# Side-chain swaps in a nanobody directed at a bacterial DNA methyl-repair protein

The target is a bacterial methylated-DNA–[protein]-cysteine S-methyltransferase, and the chain modelled here may be one domain of it.

Target sequence: MDSNKPFNQQCYDLLRQIPKGKVVTYADIAHRLGGKAYQAVGNAMANNPDVIIVPCHRVVNSNGAIGKYALGTEKKITLLQEEGVELDTDKGKVLNLDKQRHTFL

The binder is a nanobody (VHH) of 118 residues, with the starting sequence: EVQLVESGGGLVQPGRSLTLSCAASGFIDSTNVMGWYRQAPGKQRELVAAITAGVTYYADSVKGRFTISRDNAKNSIYLQMNSLRPEDTALYYCARYGYEGGPGNDVWGQGTQVTVSS

The predicted pose of the binder on its target:
């Protein structure tokens, strides 16, 4: 982690650490970067230039809601399911969030 | 060890088509994300297309003209490029992405040149 990078790039570097089959929340990213810049994290996700490769689809809301995605919610659901994340697709939520949550270190 | 070898580049006239191929010489998990990047002289490398098991992605500049596909039996991905334009001129790279430990686990090919000129 190079803390001298632009904020968005620091977010993307953290995203590349999330394993397939796991998710994090916007707050997890903000806290890992030493702050509570939740809106700035959200903006970084929206401006991701390398969608899928930099896996912003693995970022969900703290209540487990899948949320929006640059390629649309349907593709976000498809990507998460392909990766083995268990979802309630009718409610748009990750099942048992803590069980499927990645912890940064 | 995985190596990726691109082929199919060349010189073509605007409006014509090319198919790029990328063959892996080692094991590729069918669930790996694979993609095509391109780099024109003096520009940064840009993502062109990516493919997972069930999702495809295309940059806005190529939507409707380029199609990425994967043949797991041949351990290969392809990029069908239709209606080529001079601005598509670039060195095209195939990549397989590793998600853990950052970009150090990514595998890149050497690139194949596509030149679109009248």
């Amino acid at each position: 982690m190079d803390s001298n990078k632009p904020f968005n790039q620091q977010c993307y570097d953290l995203l590349r650490q999330i394993p397939k089959g796991k998710v994090v929340t916007y707050a997890d990213i903000a806290h890992r970067l030493g702050g509570k810049a939740y809106q700035a994290v959200g903006n970084a996700m929206a401006n991701n230039p390398d969608v899928i490769i930099v896996p912003c689809h693995r970022v969900v809301n703290s209540n487990g809601a899948i949320g929006k995605y640059a390629l649309g919610t349907e593709k976000k659901i498809t990507l998460l399911q392909e990766e083995g994340v268990e979802l309630d697709t009718d409610k748009g939520k990750v099942l048992n969030l803590d069980k499927q949550r990645h912890t940064f270190l | 060890e995985v190596q990726l070898v691109e082929s199919g580049g060349g010189l073509v006239q605007p409006g014509r088509s090319l198919t790029l191929s990328c063959a892996a010489s080692g094991f590729i998990d069918s669930t790996n994300v694979m993609g095509w990047y391109r780099q024109a002289p003096g520009k940064q490398r840009e993502l062109v297309a990516a493919i997972t098991a069930g999702v495809t992605y295309y940059a806005d500049s190529v939507k409707g003209r380029f199609t990425i596909s994967r043949d797991n039996a041949k351990n290969s991905i392809y990029l069908q490029m239709n209606s080529l334009r001079p601005e598509d001129t670039a060195l095209y790279y195939c990549a397989r992405y590793g998600y853990e430990g950052g970009p150090g686990n990514d595998v890149w090919g050497q690139g194949t040149q596509v030149t679109v000129s009248s």

The site combines target helix residues R16, K75, T78, L79 and E82 with loop residues I18 to K20, P49 to I53, and L71. Numbering runs sequentially along each chain rather than following an antibody scheme. Every structure and binding outcome described here is predicted computationally, not measured. Each variant is built on the running best, initially the starting design, and compared with it.

## V55A + Y99V

Binder V55, in CDR2, rests against target T78 and L79, while Y99, in CDR3, only grazes target I18 and R58. Predicted binding with V55A + Y99V worsens sharply. The variant cannot be placed reliably on the target. Both swaps remove bulk and may loosen the fit, but their effects cannot be separated.

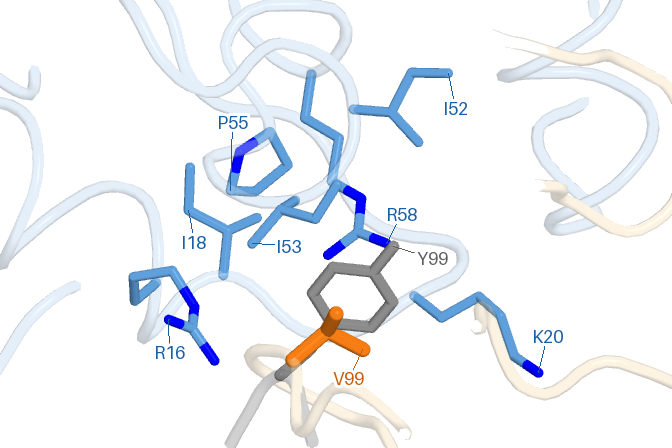
Y99V is laid onto the earlier design's pose near target I18, I53 and R58, with the old side chain gray, the new one orange and target residues blue. Each close-up shows one of several predicted models, with close polar atoms joined by dashes; the description keeps to bonds found in a majority of the models.

## V33P + Y99W

Binder V33, in CDR1, touches target I52 and I53, and Y99 lies at the edge of target I18 and R58. The binder carrying V33P + Y99W is predicted to outperform the running best. P33 keeps the I52 contact, while W99 lies against target I53 and R58 and hydrogen-bonds to the I53 backbone. CDR2 also gains backbone hydrogen bonds to target E82 and K75. The broad indole may reach further and the proline may stiffen CDR1, although neither effect is isolated. Both swaps are carried forward.

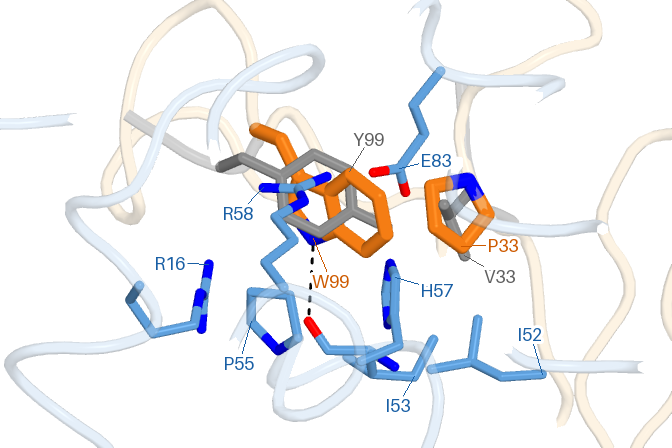
V33P and Y99W are shown with target I52, I53 and R58.

## D29Y

Binder D29, in CDR1, forms a salt bridge with target K20. In the prediction, the D29Y variant performs far worse than the running best. No dependable binding arrangement emerges. The swap removes a complementary charge and adds a large ring that may be hard to accommodate.

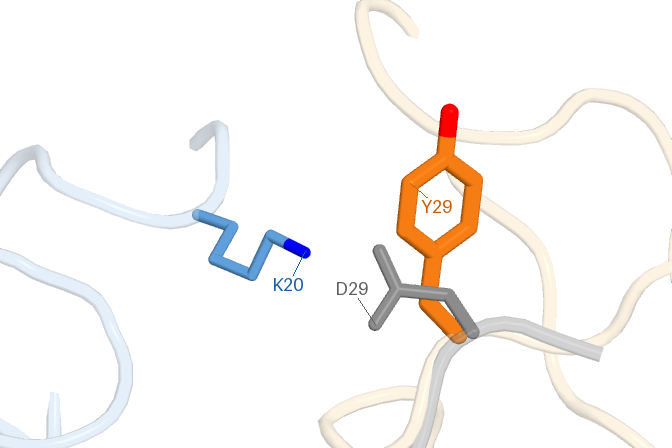
D29Y is shown beside target K20.

## G54N

Binder G54, in CDR2, hydrogen-bonds through its backbone to target E82. G54N is predicted to preserve affinity. Asparagine keeps that bond and adds another to E82, but binder A53 loses its own, so gain and loss may cancel. The swap is not kept.

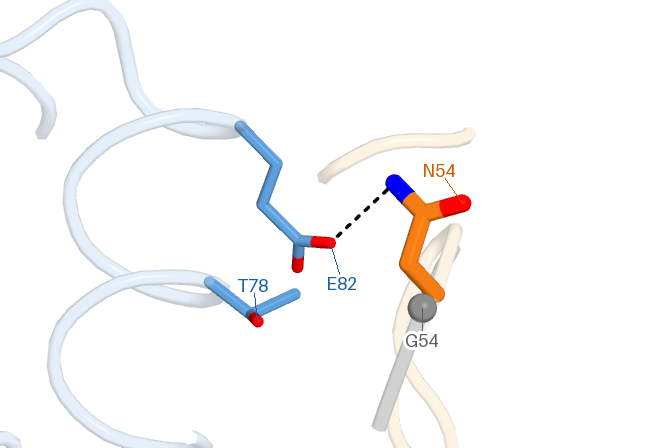
G54N is shown with target T78 and E82.

## D29R + Y57F

Binder D29 pairs with target K20, and Y57, in CDR2, lies against target V51 and L71. Modelled binding with D29R + Y57F worsens. F57 retains both contacts, whereas R29 puts a positive charge near K20, and binder T31, A53 and T56 lose their hydrogen bonds to the target. Charge repulsion is a plausible cause, though a contribution from Y57F cannot be excluded.

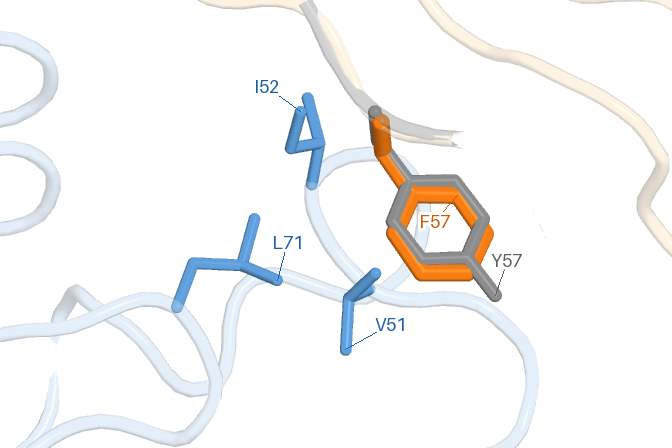
Y57F is shown with target V51, I52 and L71.

## Y57S

Y57S removes the binder ring that spans target V51 and L71. The resulting binder matches the running best in predicted binding. Serine still touches L71, although the V51 contact and the bond from binder A53 to target E82 disappear. The aromatic ring therefore seems dispensable, but the running best retains it.

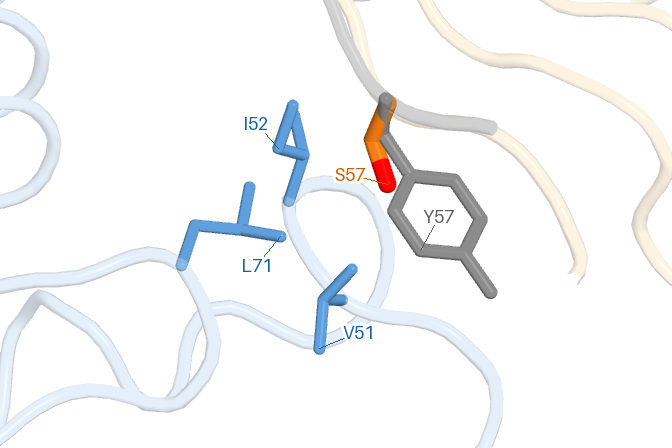
Y57S is shown with target V51, I52 and L71.

## V55I

In the running best, binder V55 nestles among target I52, K75, T78 and L79. The V55I variant performs far worse in the model. It has no reliable bound position, and one possible reading is that this enclosed spot has little room for an extra carbon.

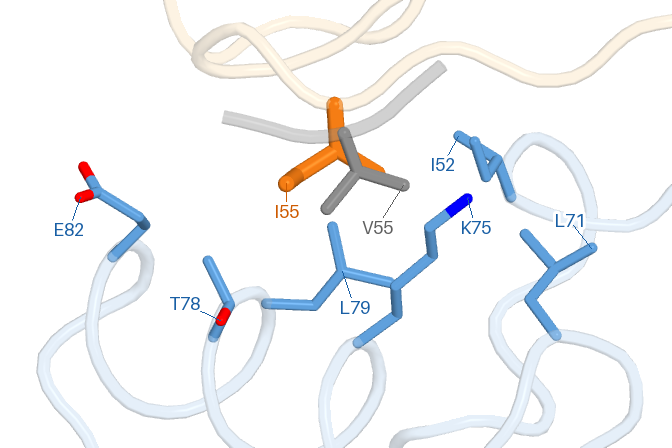
V55I is shown among target I52, K75, T78 and L79.

## D106S

Binder D106, in CDR3, makes a salt bridge with target R16. D106S is expected to leave affinity about the same. Serine makes no lasting contact, but binder Y97 gains contacts with target P55 and the R16 backbone, and binder A50 meets target I52. These may offset the missing bridge and the contacts lost by binder A53 and W99. D106 stays.

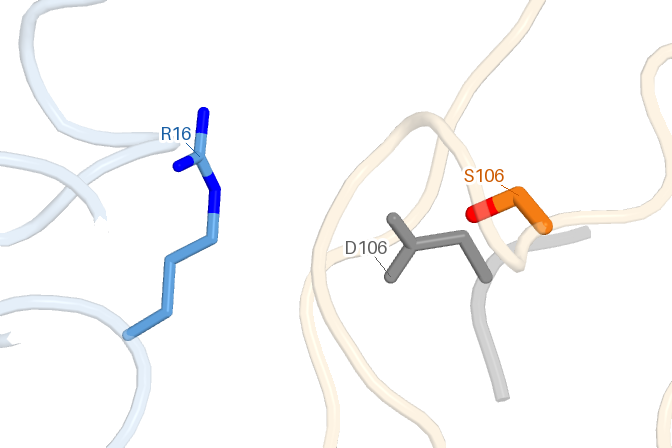
D106S is shown beside target R16.

## T31R + Y97Q

Binder T31, in CDR1, hydrogen-bonds to target K20, and Y97, in CDR3, leans on target I53. Computed binding with T31R + Y97Q worsens greatly, and the complex has no trustworthy geometry. Arginine may repel K20, and glutamine may cover the nonpolar I53 poorly; either or both could be responsible.

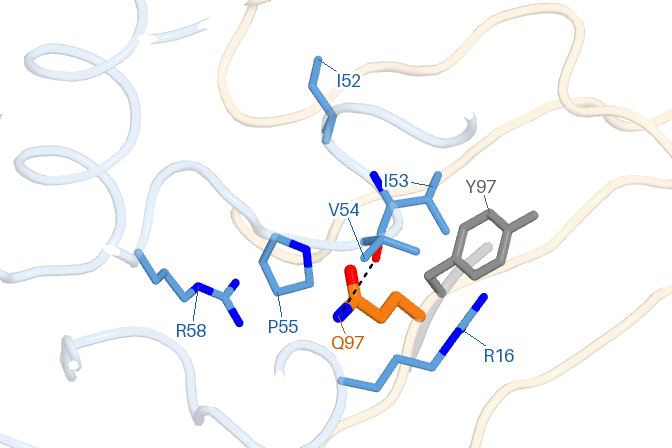
Y97Q is shown with target R16, I53 and P55.

## D29T

D29T replaces the binder's salt-bridge partner for target K20 with a small neutral residue. This binder is predicted to match the running best. T29 has no persistent target contact, and binder W99 leaves target R58. The bridge thus appears optional, suggesting that D29Y suffers from more than the loss of charge. D29 is retained.

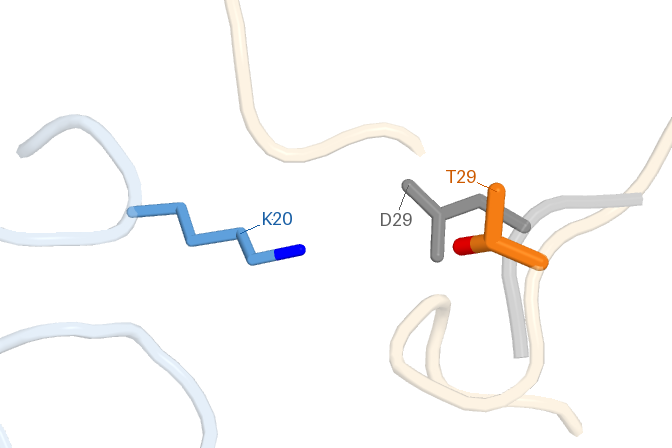
D29T is shown beside target K20.

## A53T

Binder A53, in CDR2, offers a backbone hydrogen bond to target E82. The A53T variant is modelled as on par with the running best. Threonine rests against E82 instead, and binder T56 loses its bond to target K75. The added packing may roughly compensate, and the swap is not adopted.

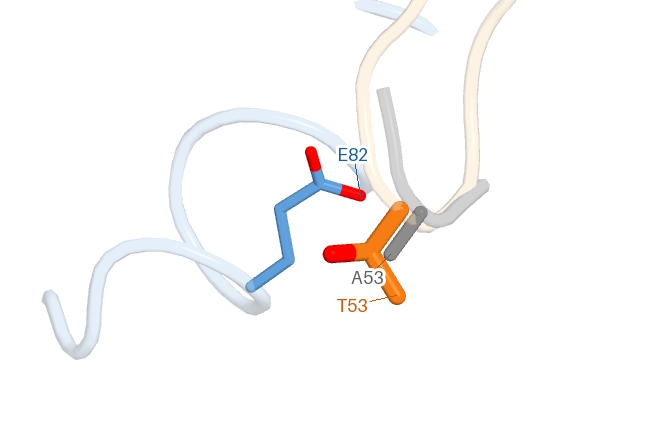
A53T is shown beside target E82.

## V55I + E100Q

Binder V55 contacts target I52, K75, T78 and L79, while E100, in CDR3, has no stable partner in the running best. V55I + E100Q is predicted to reduce affinity. I55 touches only T78 and L79, binder T52 trades target L79 and E82 for I52, and binder P33 loses I52. This rearrangement again suggests crowding. Q100 makes no lasting contact, so the contacts do not explain why the penalty is milder than with V55I alone.

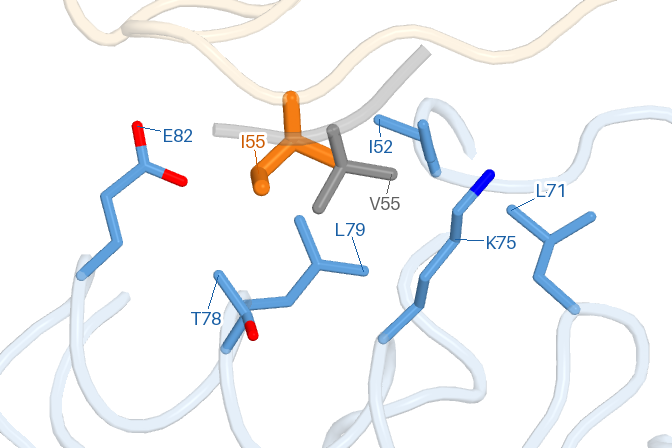
V55I is shown with target I52, T78, L79 and E82.

## Y57E

Y57E places an acid where the binder's tyrosine meets target V51 and L71. Predicted binding worsens steeply, leaving no dependable model of the complex. Since serine is tolerated here, the likelier problem is the cost of holding a charge against nonpolar side chains, rather than loss of the ring.

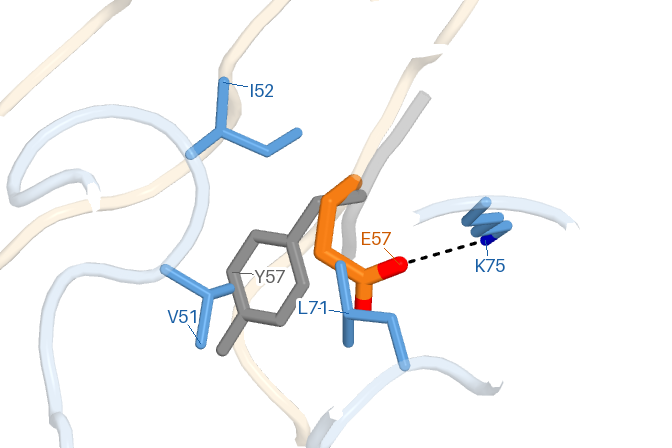
Y57E is shown with target V51, L71 and K75.

## P33T + A53I

Binder P33 sits on target I52, and the binder's A53 backbone bonds to target E82. The binder carrying P33T + A53I falls far below the running best in predicted binding. Its placement is uncertain. Losing proline may relax CDR1, and isoleucine may be too large for a position that accepts threonine, but neither swap is tested alone.

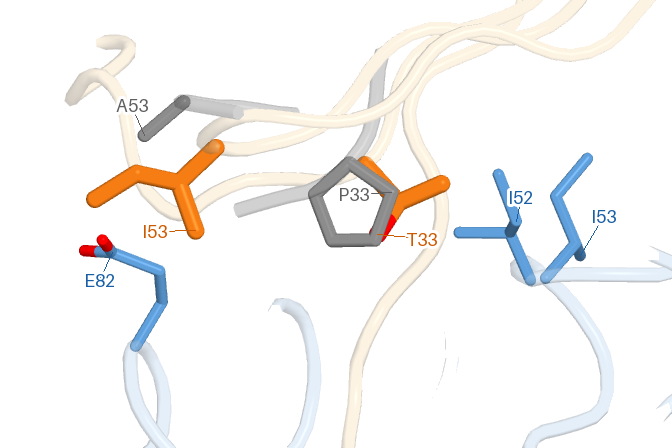
P33T and A53I are shown with target I52, I53 and E82.

## N32D + G54K

Binder N32, in CDR1, has no consistent target contact, while G54 bonds through its backbone to target E82. The N32D + G54K variant is predicted to perform better than the running best. D32 forms a salt bridge with target K20, and K54 keeps the backbone bond while lying along target T78; binder W99 loses target R58. Both new charges plausibly suit their surroundings, an acid by K20 and a base near E82, so the credit belongs to the pair. Both are carried forward.

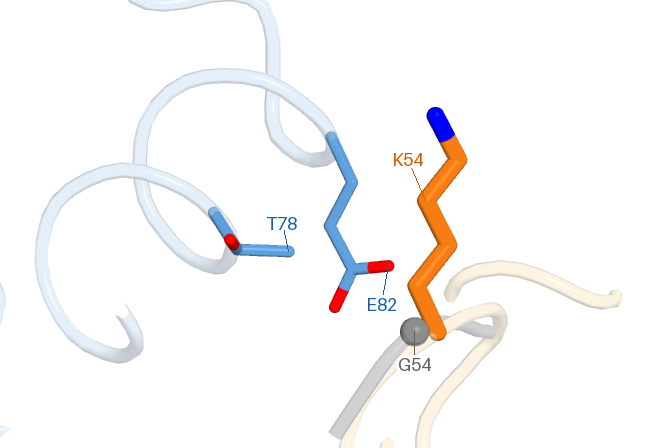
G54K is shown with target T78 and E82.

## P33G + G35M

In the binder's CDR1, P33 contacts target I52 and G35 just brushes target I53. P33G + G35M is predicted to reduce affinity severely, and no convincing bound arrangement results. Glycine may make the loop too flexible, or methionine may crowd the space beside I53.

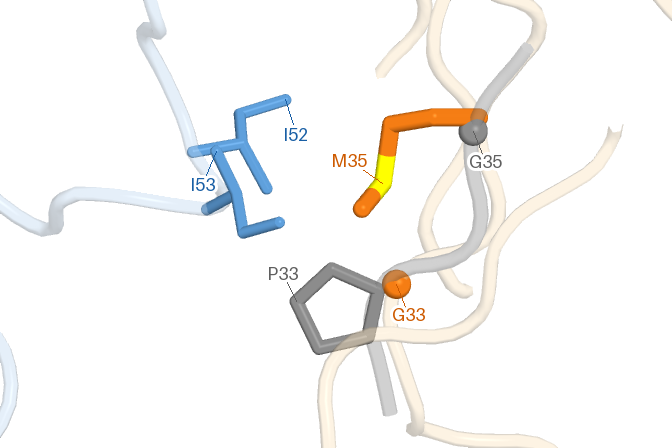
P33G and G35M are shown with target I52 and I53.

## Y97F

Y97F removes the hydroxyl from the binder ring that rests on target I53. Predicted binding improves greatly. F97 keeps the same contact, and binder T52 gains one with target I52. These small changes do not explain the size of the gain, although phenylalanine may avoid the cost of burying a poorly satisfied hydroxyl. The swap is carried forward.

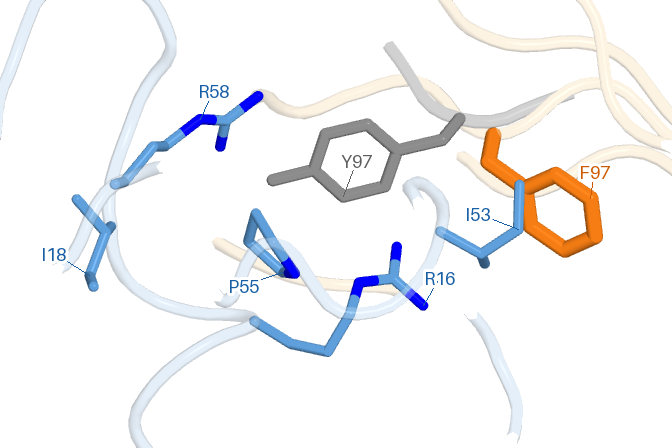
Y97F is shown with target R16, I53 and P55.

## T31V + Y57L

Binder T31 hydrogen-bonds to target K20, and Y57 covers target V51 and L71. The binder carrying T31V + Y57L is predicted to underperform the running best by a wide margin. V31 touches target K20 and E82 without the hydrogen bond. L57 adds target I52 to its contacts, but binder T52 loses I52, and framework residue L47 parts from target D50 and I53. The missing hydroxyl at position 31, the shifted packing, or both may account for the decline.

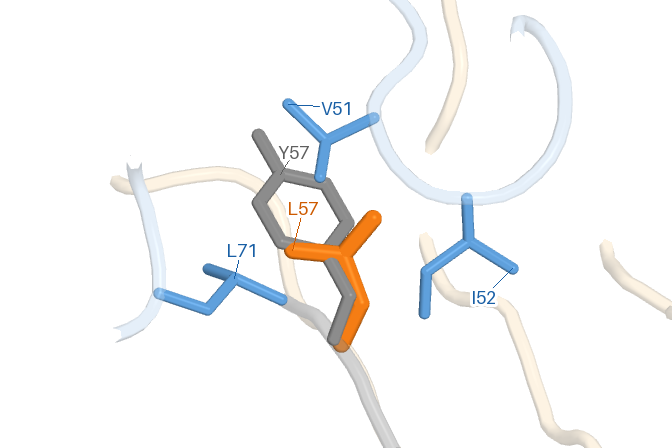
Y57L is shown with target V51, I52 and L71.

## A50E + F97E

Binder A50, in CDR2, and F97, in CDR3, both press against target I53. In the model, the A50E + F97E variant performs far worse than the running best. It cannot be positioned with confidence, probably because carboxylates are poor partners for an isoleucine and may also repel each other.

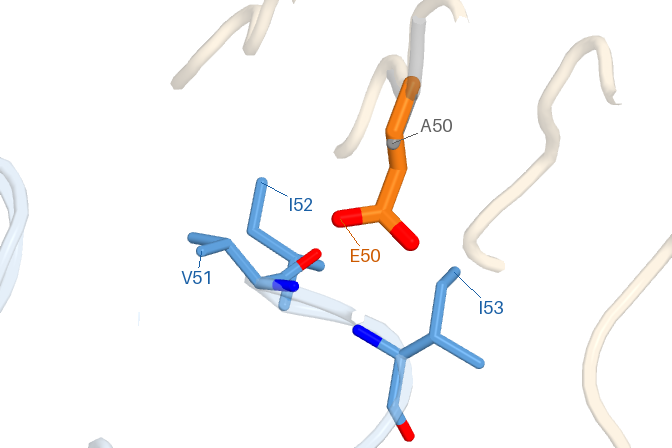
A50E is laid onto the earlier design's pose beside target V51, I52 and I53.

## V33P + Y99W + N32D + G54K + Y97F

The overall best design carries these five swaps. It is predicted to bind far better than the starting design, and its interface is modelled with confidence.

Final sequence: EVQLVESGGGLVQPGRSLTLSCAASGFIDSTDPMGWYRQAPGKQRELVAAITAKVTYYADSVKGRFTISRDNAKNSIYLQMNSLRPEDTALYYCARFGWEGGPGNDVWGQGTQVTVSS

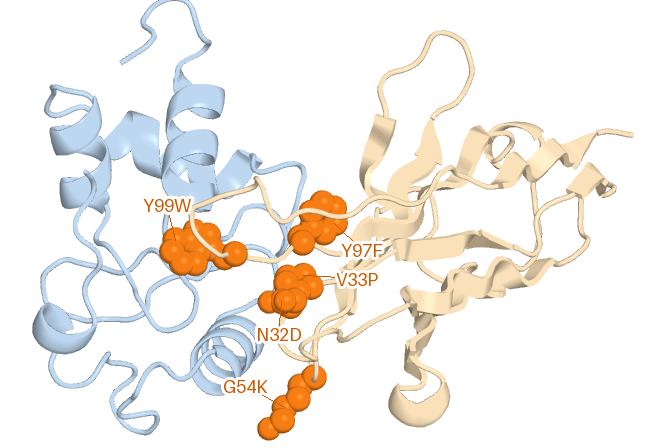
The whole final complex is shown with the target pale blue, the binder pale orange and the side chains that differ from the start as orange spheres.

## What the target asks of a binder

The predictions favor a close, nonpolar fit around target I52 and I53, supplied by binder P33, L47, A50 and F97 together with T52. Phenylalanine is strongly preferred to tyrosine at binder position 97. P33 is favored jointly with W99, which rests on target P19 in the final model. Against target T78 and L79, binder position 55 is best left as valine, since even isoleucine fares poorly.

Around this core, the favored design has complementary polar groups. Binder D29, T31 and D32 offer acids and a hydroxyl to target K20. Binder T52 and the backbone at positions 53 and 54 engage target E82, with K54 favored alongside D32, and framework Y37 hydrogen-bonds to target D50. There is some latitude, as D29T, A53T, G54N, Y57S and D106S each leave predicted binding about level in the design on which they are tried.

The predictions argue against tyrosine at binder position 29, extra bulk at 55 and an acid at 57. Less directly, because the evidence comes from paired swaps, they also disfavor positive charges near target K20, acids against target I53, and the loss of binder P33 or the T31 hydroxyl.